Interviewer: The target is a TetR family transcriptional regulator from Luteibacter: MRYEKGHKEQTRQRIVEAAAQRFRADGIDAVGVVSLMGDVGLTQGGFYNHFESKEDLVRESVTVAATCAMERMAAKVTASRGERYRALINAYLSADHRDTPESGCVAAALSAEMARRPVETREAFTDGYGEMVELIASTLPASVRGKRRRTLAMAVFASLVGSLSLSRAVVDDGLSDEILSLGRQSALELVQAG

The starting binder is an antibody Fv: VH: EVQLVESGGGLVKPGGSLRLSCAASGFDVNDYKMHWVRQTPEKRLEWVATIAEYTDRTYFPDSVKGRFTISRDNAKNSLYLQMNSLRAEDTAVYYCARKTFGIIDNKLTMKWVWGQGTTVTVSS VL: DIVMTQTPLSLSVTPGQPASISCKSSQRLVLADLIDLLNWYLQKPGQSPQLLIYYASKRASGVPDRFSGSGSGTDFTLKISRVEAEDVGVYYCMQELQHSLTFGGGTKVEIK

Predicted complex (target, then binder):
């Protein structure tokens, strides 16, 4: 028996979730439709039952990845004692985050590639970027007021993305760890300077 | 604080047009995705339009696509809904809305900020 | 578009008695098996909608613990363990998985 209506939607969601992980781990261009569908146990023809193009999948995957990464970050921040911005910075620039790009921040993994994607994909990225900025802004000290909460959060986020991206790119484990440590200190100083 | 105030509603005949306005304070309308949502006399909530942050990209449900447009004026910090070819089923209270995020009371909190609404009545 | 089907359309409830509202979506609302993007709102007479439950089961700030949300995927339930007079209004589920904001048809709750 070909399955009930809900099975098609469950299969589509599995493809999007797999893509969200693979694109962050391997980059968009390195992940072909055939390879991805093989990972979920489906044929290439099965892909076109759900998506008109690879780019449609990329766009949905960016949204899914950004939402999940934001929720995971918020959970880590709320589980921690003390100053929330400190907890956020420490969780973001952690060895766990560096070493699991497939479940991490979209910006750190894909921002360079996003600049070369169609506008609809870049809109999905922009949505997730804005949400992460709002999350960071909500962790800032009460002394940061008004519209400056948003602009300081943007500066902090740029610093975090840069540190994480570089820590993944360098070959030496010791240098990678040093980049994370200095990145955390630098981000804390940005917040504390106000 | 984030505030939204709608205006421009009224009585209009089928086939007519109206332009609704939404004045925003506490944030810049360009920096956030902005929405129009309407509530019918039957108390159903229906999404009507979205405009993306920083761009002129817009999204509409099939029921209003081609008839409604959404825009903003950054200098006046205002959002607009132009409604053309109005039909009886467009009768509703129209709200502009914006989503907010943050950690409040040690929880990730998502809220929608709504205006007070403006009433549009389409009748002969 | 994701279709949200909400039942019943209305409820008349004796004060102090439980109430249950169902919301079904045409597509799964779960992200990465972690987060259900389904919210519940209450609109009291003369007010704009107020968030009760987000991510299917999490109570918003200030919401009494007599409200609870459950379910995942495509089937979701809002329960009120003991309905009070202030709980009168229209209840909506809403999904946020895609660009569109899709609401259920609403459930009017009245005191019998």

Where do they meet?

Designer: On a helical, largely acidic surface. The heavy chain's third loop covers a hydrophobic patch around M70, A74, V77 and L135, while its other loops reach E123, D127, K147 and R150. The light chain lies along E9 to E17 and V64 to E71. Binder residues carry H: or L: and are numbered sequentially along each chain; target residues have no prefix. All structures and binding effects here are computed predictions, not experimental findings.

Interviewer: The first step is L to T at position H:108, where leucine rests against E71 and A74. Is binding tighter or looser?

Designer: Tighter, as predicted, so this becomes the incumbent. Yet threonine holds no steady contact, the H:K99 salt bridge to E131 goes, and H:N106 stops packing against T78. The contacts don't explain the gain.

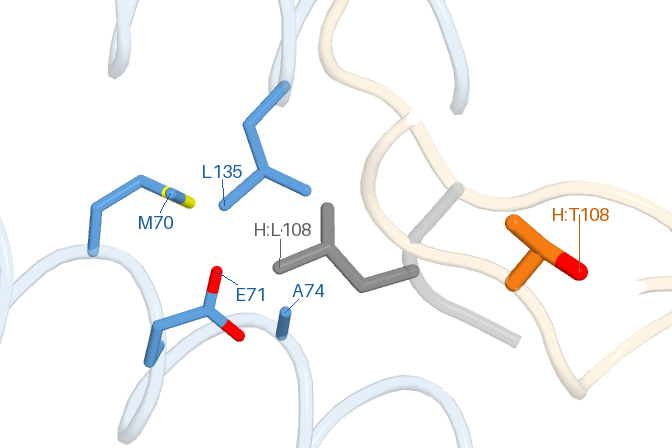
L to T at position H:108 near M70, E71, A74 and L135, with the old side chain gray, the new one orange and target residues blue. These views use one predicted model apiece and draw its polar contacts as dashes; the discussion ignores those that don't recur across predictions.

Interviewer: Next is D to K at position L:33, where aspartate sits near the like charge of E17. Does that improve binding?

Designer: No, predicted binding is far worse, and the edit is dropped. Lysine lies against E17 and makes a backbone hydrogen bond to it, but no salt bridge. Removing a repulsion ought to help, so the loss is unexplained.

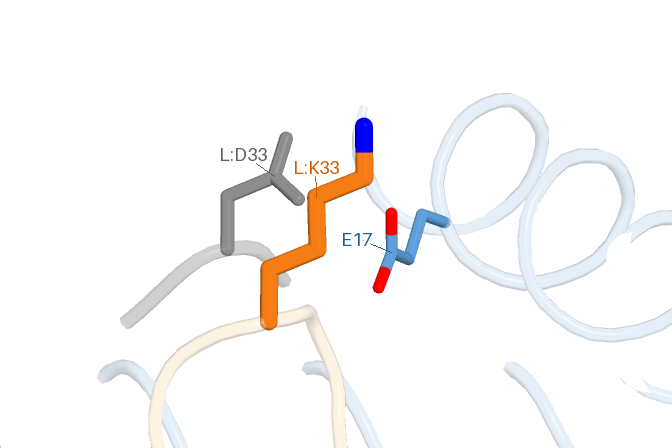
D to K at position L:33, beside E17.

Interviewer: Should I prioritize combining L to G at position L:31, A to S at L:32, I to G at L:35 and Q to F at L:98?

Designer: In the incumbent, L:L31 covers V64, T67 and C68, the L:A32 backbone bonds to E17, L:I35 meets E71, and L:Q98 has no regular partner. Deprioritize the set; predicted binding falls. The glycines and serine keep at most glancing contacts, while phenylalanine reaches the target's R59. Lost hydrophobic packing and a floppier loop are plausible causes, though no edit is isolated.

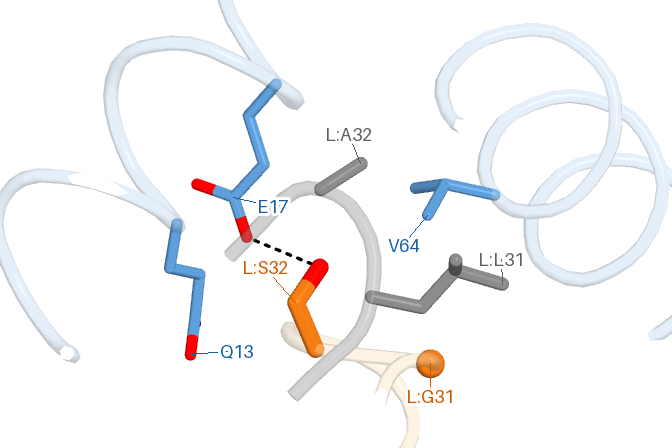
L to G at position L:31 and A to S at L:32 near Q13, E17 and V64, with the old binder laid onto the new pose.

Interviewer: Now take D to G at position H:28, R to K at H:57, I to Y at H:103 and L to V at L:34. Tighter or looser?

Designer: Beforehand, H:D28 pairs with K147, H:R57 pairs with E120 and E123, and L:L34 leans on R72. H:I103 nestles among V77, T78, R84 and L135. The variant is predicted to bind far more loosely and cannot be placed reliably. Tyrosine may be too bulky for that pocket, and glycine cannot form a salt bridge, but the blame can't be apportioned.

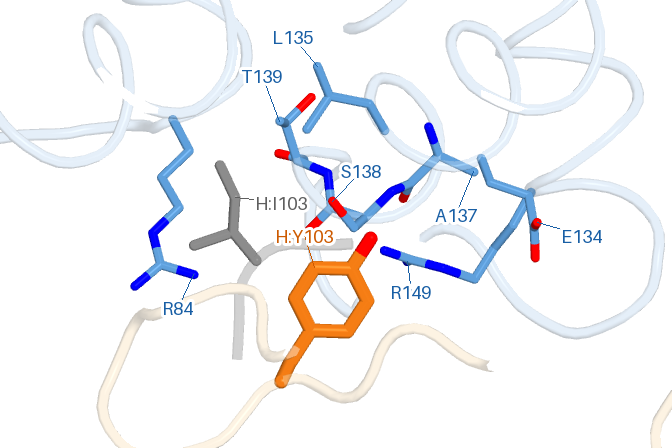
I to Y at position H:103 near R84, L135 and S138, with the variant laid onto the earlier pose.

Interviewer: H:T100 only grazes E134. Does T to V at position H:100 improve binding?

Designer: No, it's roughly neutral in the prediction, so threonine stays. Valine grazes E134 too, while H:E53 loses a hydrogen bond to D127 and H:R57 its packing against E120. The hydroxyl seems to add little.

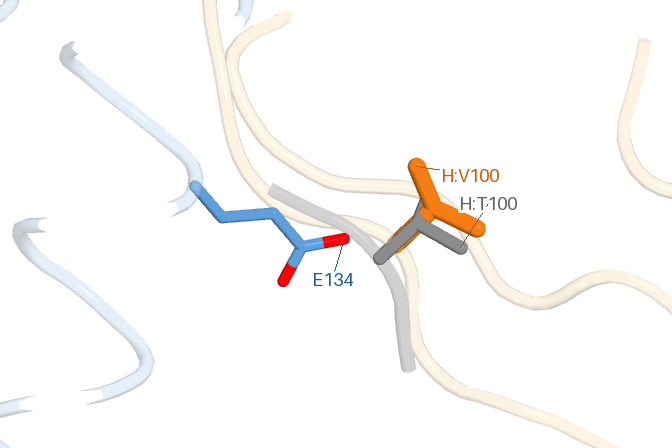
T to V at position H:100, beside E134.

Interviewer: L:V30 makes a backbone hydrogen bond to Q13. Should I prioritize V to T at position L:30?

Designer: No particular reason; modelled binding is about the same, and the incumbent stands. The bond persists, and L:L34 picks up C68. A backbone contact probably cares little which of two similarly shaped side chains is present.

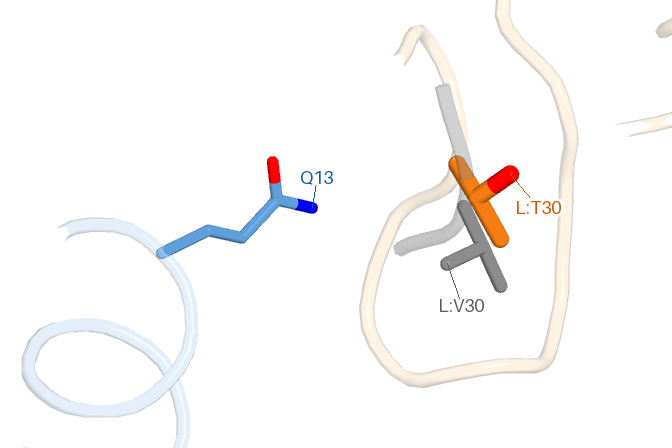
V to T at position L:30, beside Q13.

Interviewer: H:Y54 lies against T126 and hydrogen bonds to R150. Does Y to E at position H:54 tighten or loosen binding?

Designer: It loosens predicted binding greatly, leaving no dependable pose. Glutamate might seem a partner for R150, but it gives up the ring and brings another acid toward D127. Either could be the cost.

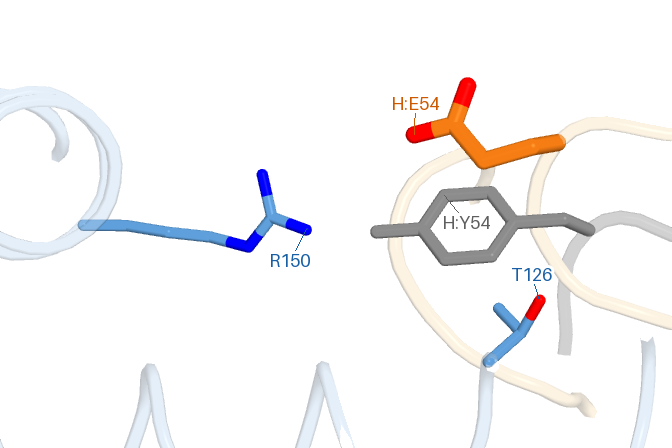
Y to E at position H:54, with T126 and R150.

Interviewer: Consider D to N at position H:28, R to F at H:57, I to K at H:103 and D to R at L:33. Do they improve binding?

Designer: The first two originals form salt bridges, with K147 and with E120 and E123; H:I103 fills its pocket, and L:D33 is near E17. Replacing them makes predicted binding much worse, with no trustworthy placement. Losing those charge pairs while putting lysine in a mostly hydrophobic pocket beside R84 is a likely explanation, though the effects aren't separable.

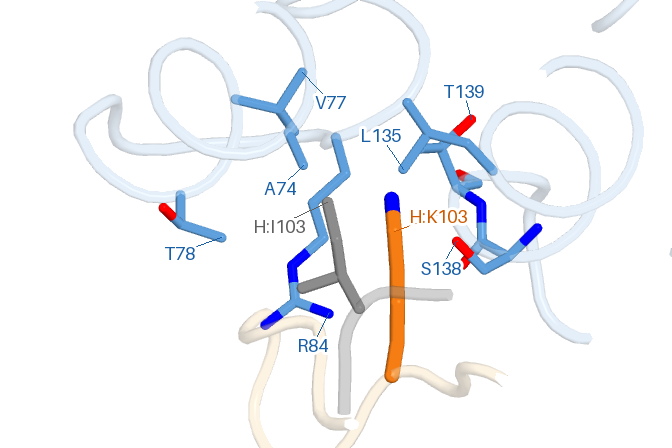
I to K at position H:103 near V77, T78, R84 and L135, with the variant laid onto the earlier pose.

Interviewer: H:E53 touches T126 and bonds to the backbone of D127, close to that residue's negative charge. Should I prioritize E to R at position H:53?

Designer: Yes; predicted binding rises, and this becomes the incumbent, still carrying H:T108. Arginine lies against D127 and G130 and forms a salt bridge with D127. The gain probably comes from turning repulsion into attraction.

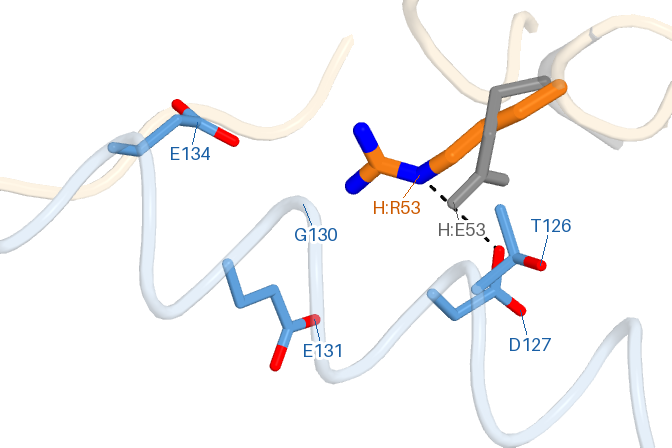
E to R at position H:53, near T126, D127, G130 and E134.

Interviewer: The L:A32 backbone bonds to E17. Is binding tighter or looser with A to D at position L:32?

Designer: Looser, by the prediction, so alanine stays. Aspartate keeps the bond, touches C68 and even forms a salt bridge with R72. Those contacts don't account for a loss; perhaps an acid so near E17 costs more than the bridge returns.

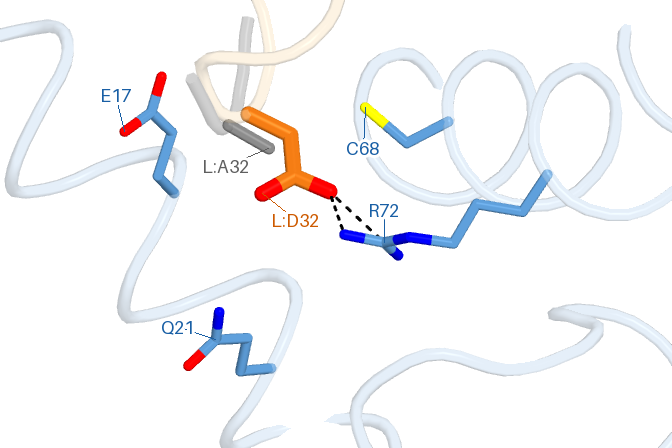
A to D at position L:32, with E17, Q21, C68 and R72.

Interviewer: L:I35 sits against E71. Does I to T at position L:35 improve binding?

Designer: No, it makes computed binding worse. Threonine only brushes E71. The position seems to need nonpolar bulk, which also fits the decline when glycine appears here among other edits.

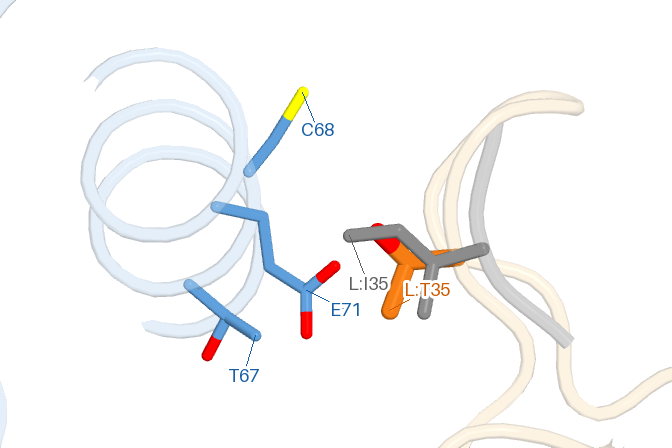
I to T at position L:35, with T67, C68 and E71.

Interviewer: H:G102 makes only light contact with S138. Should I prioritize G to P at position H:102?

Designer: No, deprioritize it; predicted binding falls sharply, and no reliable pose emerges. Proline restricts the backbone and removes its amide hydrogen, which may prevent the loop shape that seats neighboring H:F101 and H:I103.

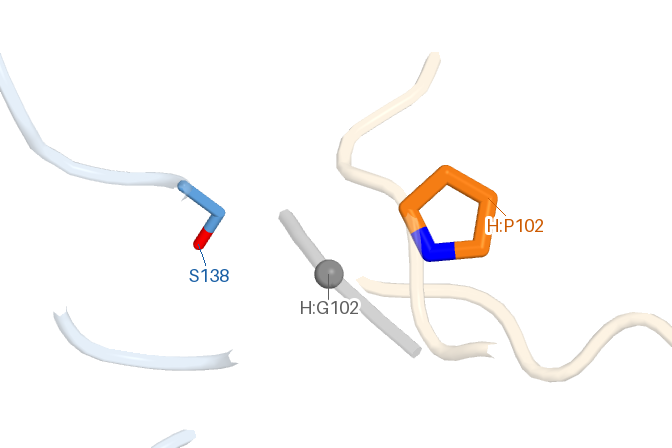
G to P at position H:102, beside S138.

Interviewer: In the incumbent, H:N106 hydrogen bonds to R84. Tighter or looser with N to Q at position H:106?

Designer: Neither; it is expected to bind about as well, and asparagine stays. The longer glutamine loses that bond and just skims T78, suggesting the bond is worth little.

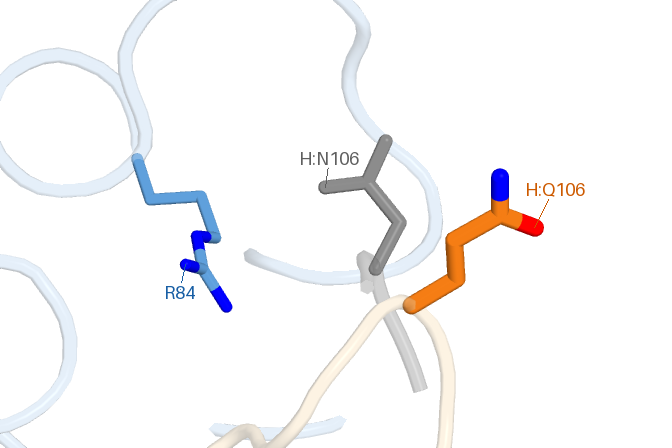
N to Q at position H:106, beside R84.

Interviewer: L:L34 rests on R72. Does L to N at position L:34 improve binding?

Designer: No, the predicted effect is roughly neutral, so the incumbent holds. Asparagine finds no lasting partner, H:I103 stops packing against R84, and L:A32 loses its bond to E17. New backbone bonds from L:S26 to K5 and L:R28 to E9 may compensate.

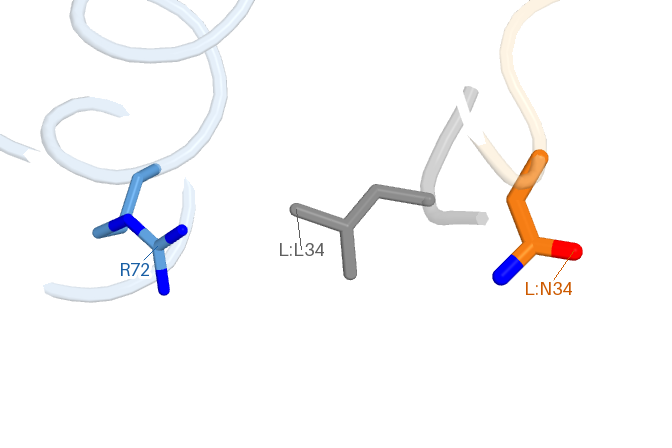
L to N at position L:34, beside R72.

Interviewer: H:D31 lies against R150 in a salt bridge. Should I prioritize D to E at position H:31?

Designer: No particular reason; predicted binding is essentially unchanged, and aspartate stays. Glutamate makes the same contacts, probably because the flexible arginine accommodates either length of acid.

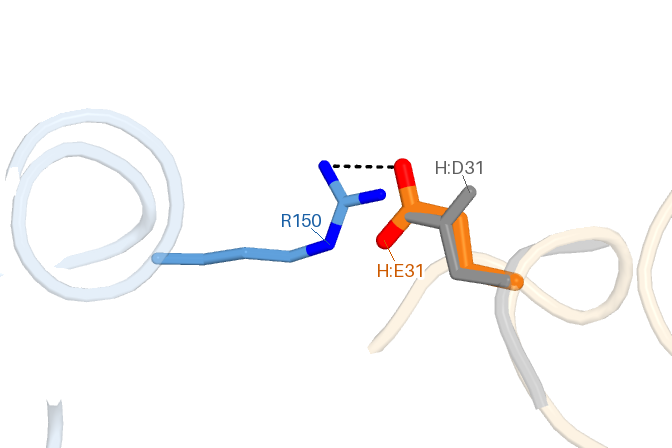
D to E at position H:31, beside R150.

Interviewer: Take T to L at position H:108, D to K at L:33, L to N at L:34 and K to R at L:58 together. Tighter or looser?

Designer: Going in, H:T108 skims E71 and A74, L:D33 has no stable contact, L:L34 rests on R72, and L:K58 hardly reaches E71. The combination is predicted to bind more tightly and becomes the incumbent. Leucine again covers E71 and A74, the L:K33 backbone bonds to E17, L:N34 has no steady partner, and L:R58 forms a salt bridge with E71. Elsewhere, H:N106 regains T78, while H:R98 loses its bridge to E134.

The new salt bridge may help, but no edit can take the credit. In earlier backgrounds, leucine trails threonine at H:108, L:K33 is far worse and L:N34 is neutral, so context appears to matter.

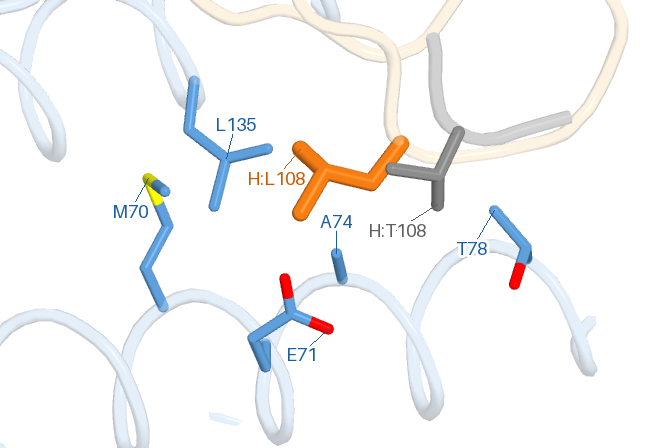
T to L at position H:108, near M70, E71, A74 and T78.

Interviewer: Which design ranks highest overall?

Designer: That one, with predicted binding far better than the start: VH: EVQLVESGGGLVKPGGSLRLSCAASGFDVNDYKMHWVRQTPEKRLEWVATIARYTDRTYFPDSVKGRFTISRDNAKNSLYLQMNSLRAEDTAVYYCARKTFGIIDNKLTMKWVWGQGTTVTVSS VL: DIVMTQTPLSLSVTPGQPASISCKSSQRLVLAKNIDLLNWYLQKPGQSPQLLIYYASRRASGVPDRFSGSGSGTDFTLKISRVEAEDVGVYYCMQELQHSLTFGGGTKVEIK

It differs from the start by H:R53, L:K33, L:N34 and L:R58. Its interface is modelled confidently, with H:R53 bridging both D127 and E134.

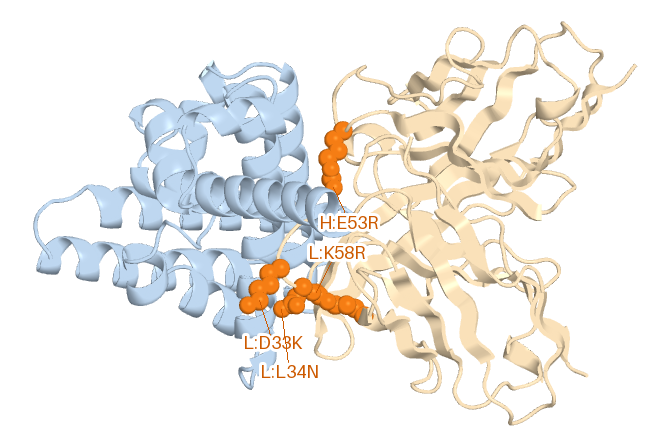
The final complex, with the target pale blue, the binder pale orange and side chains that differ from the start as orange spheres.

Interviewer: What does this target want from a binder?

Designer: The predictions favor a hydrophobic center ringed by matched charges. H:F101 lies on M70 and H:I103 fills the pocket by V77 and L135, with flexible H:G102 between them. Aromatic H:Y54 and nonpolar L:L31 and L:I35 extend the packing.

Positive side chains face the target's acids. Arginine at H:53 has the clearest support; H:R57 against E123 and L:R58 against E71 fit the pattern but, like H:I103 and L:L31, change only in groups. Acids at H:28 and H:31 meet K147 and R150, and either acid serves at H:31.

The predictions tolerate modest swaps at H:100, H:106 and L:30, and asparagine at L:34. They disfavor proline at H:102, acids at H:54 or L:32, and shrinking L:I35. Choices at H:108 and L:33 are best judged alongside the edits that accompany them.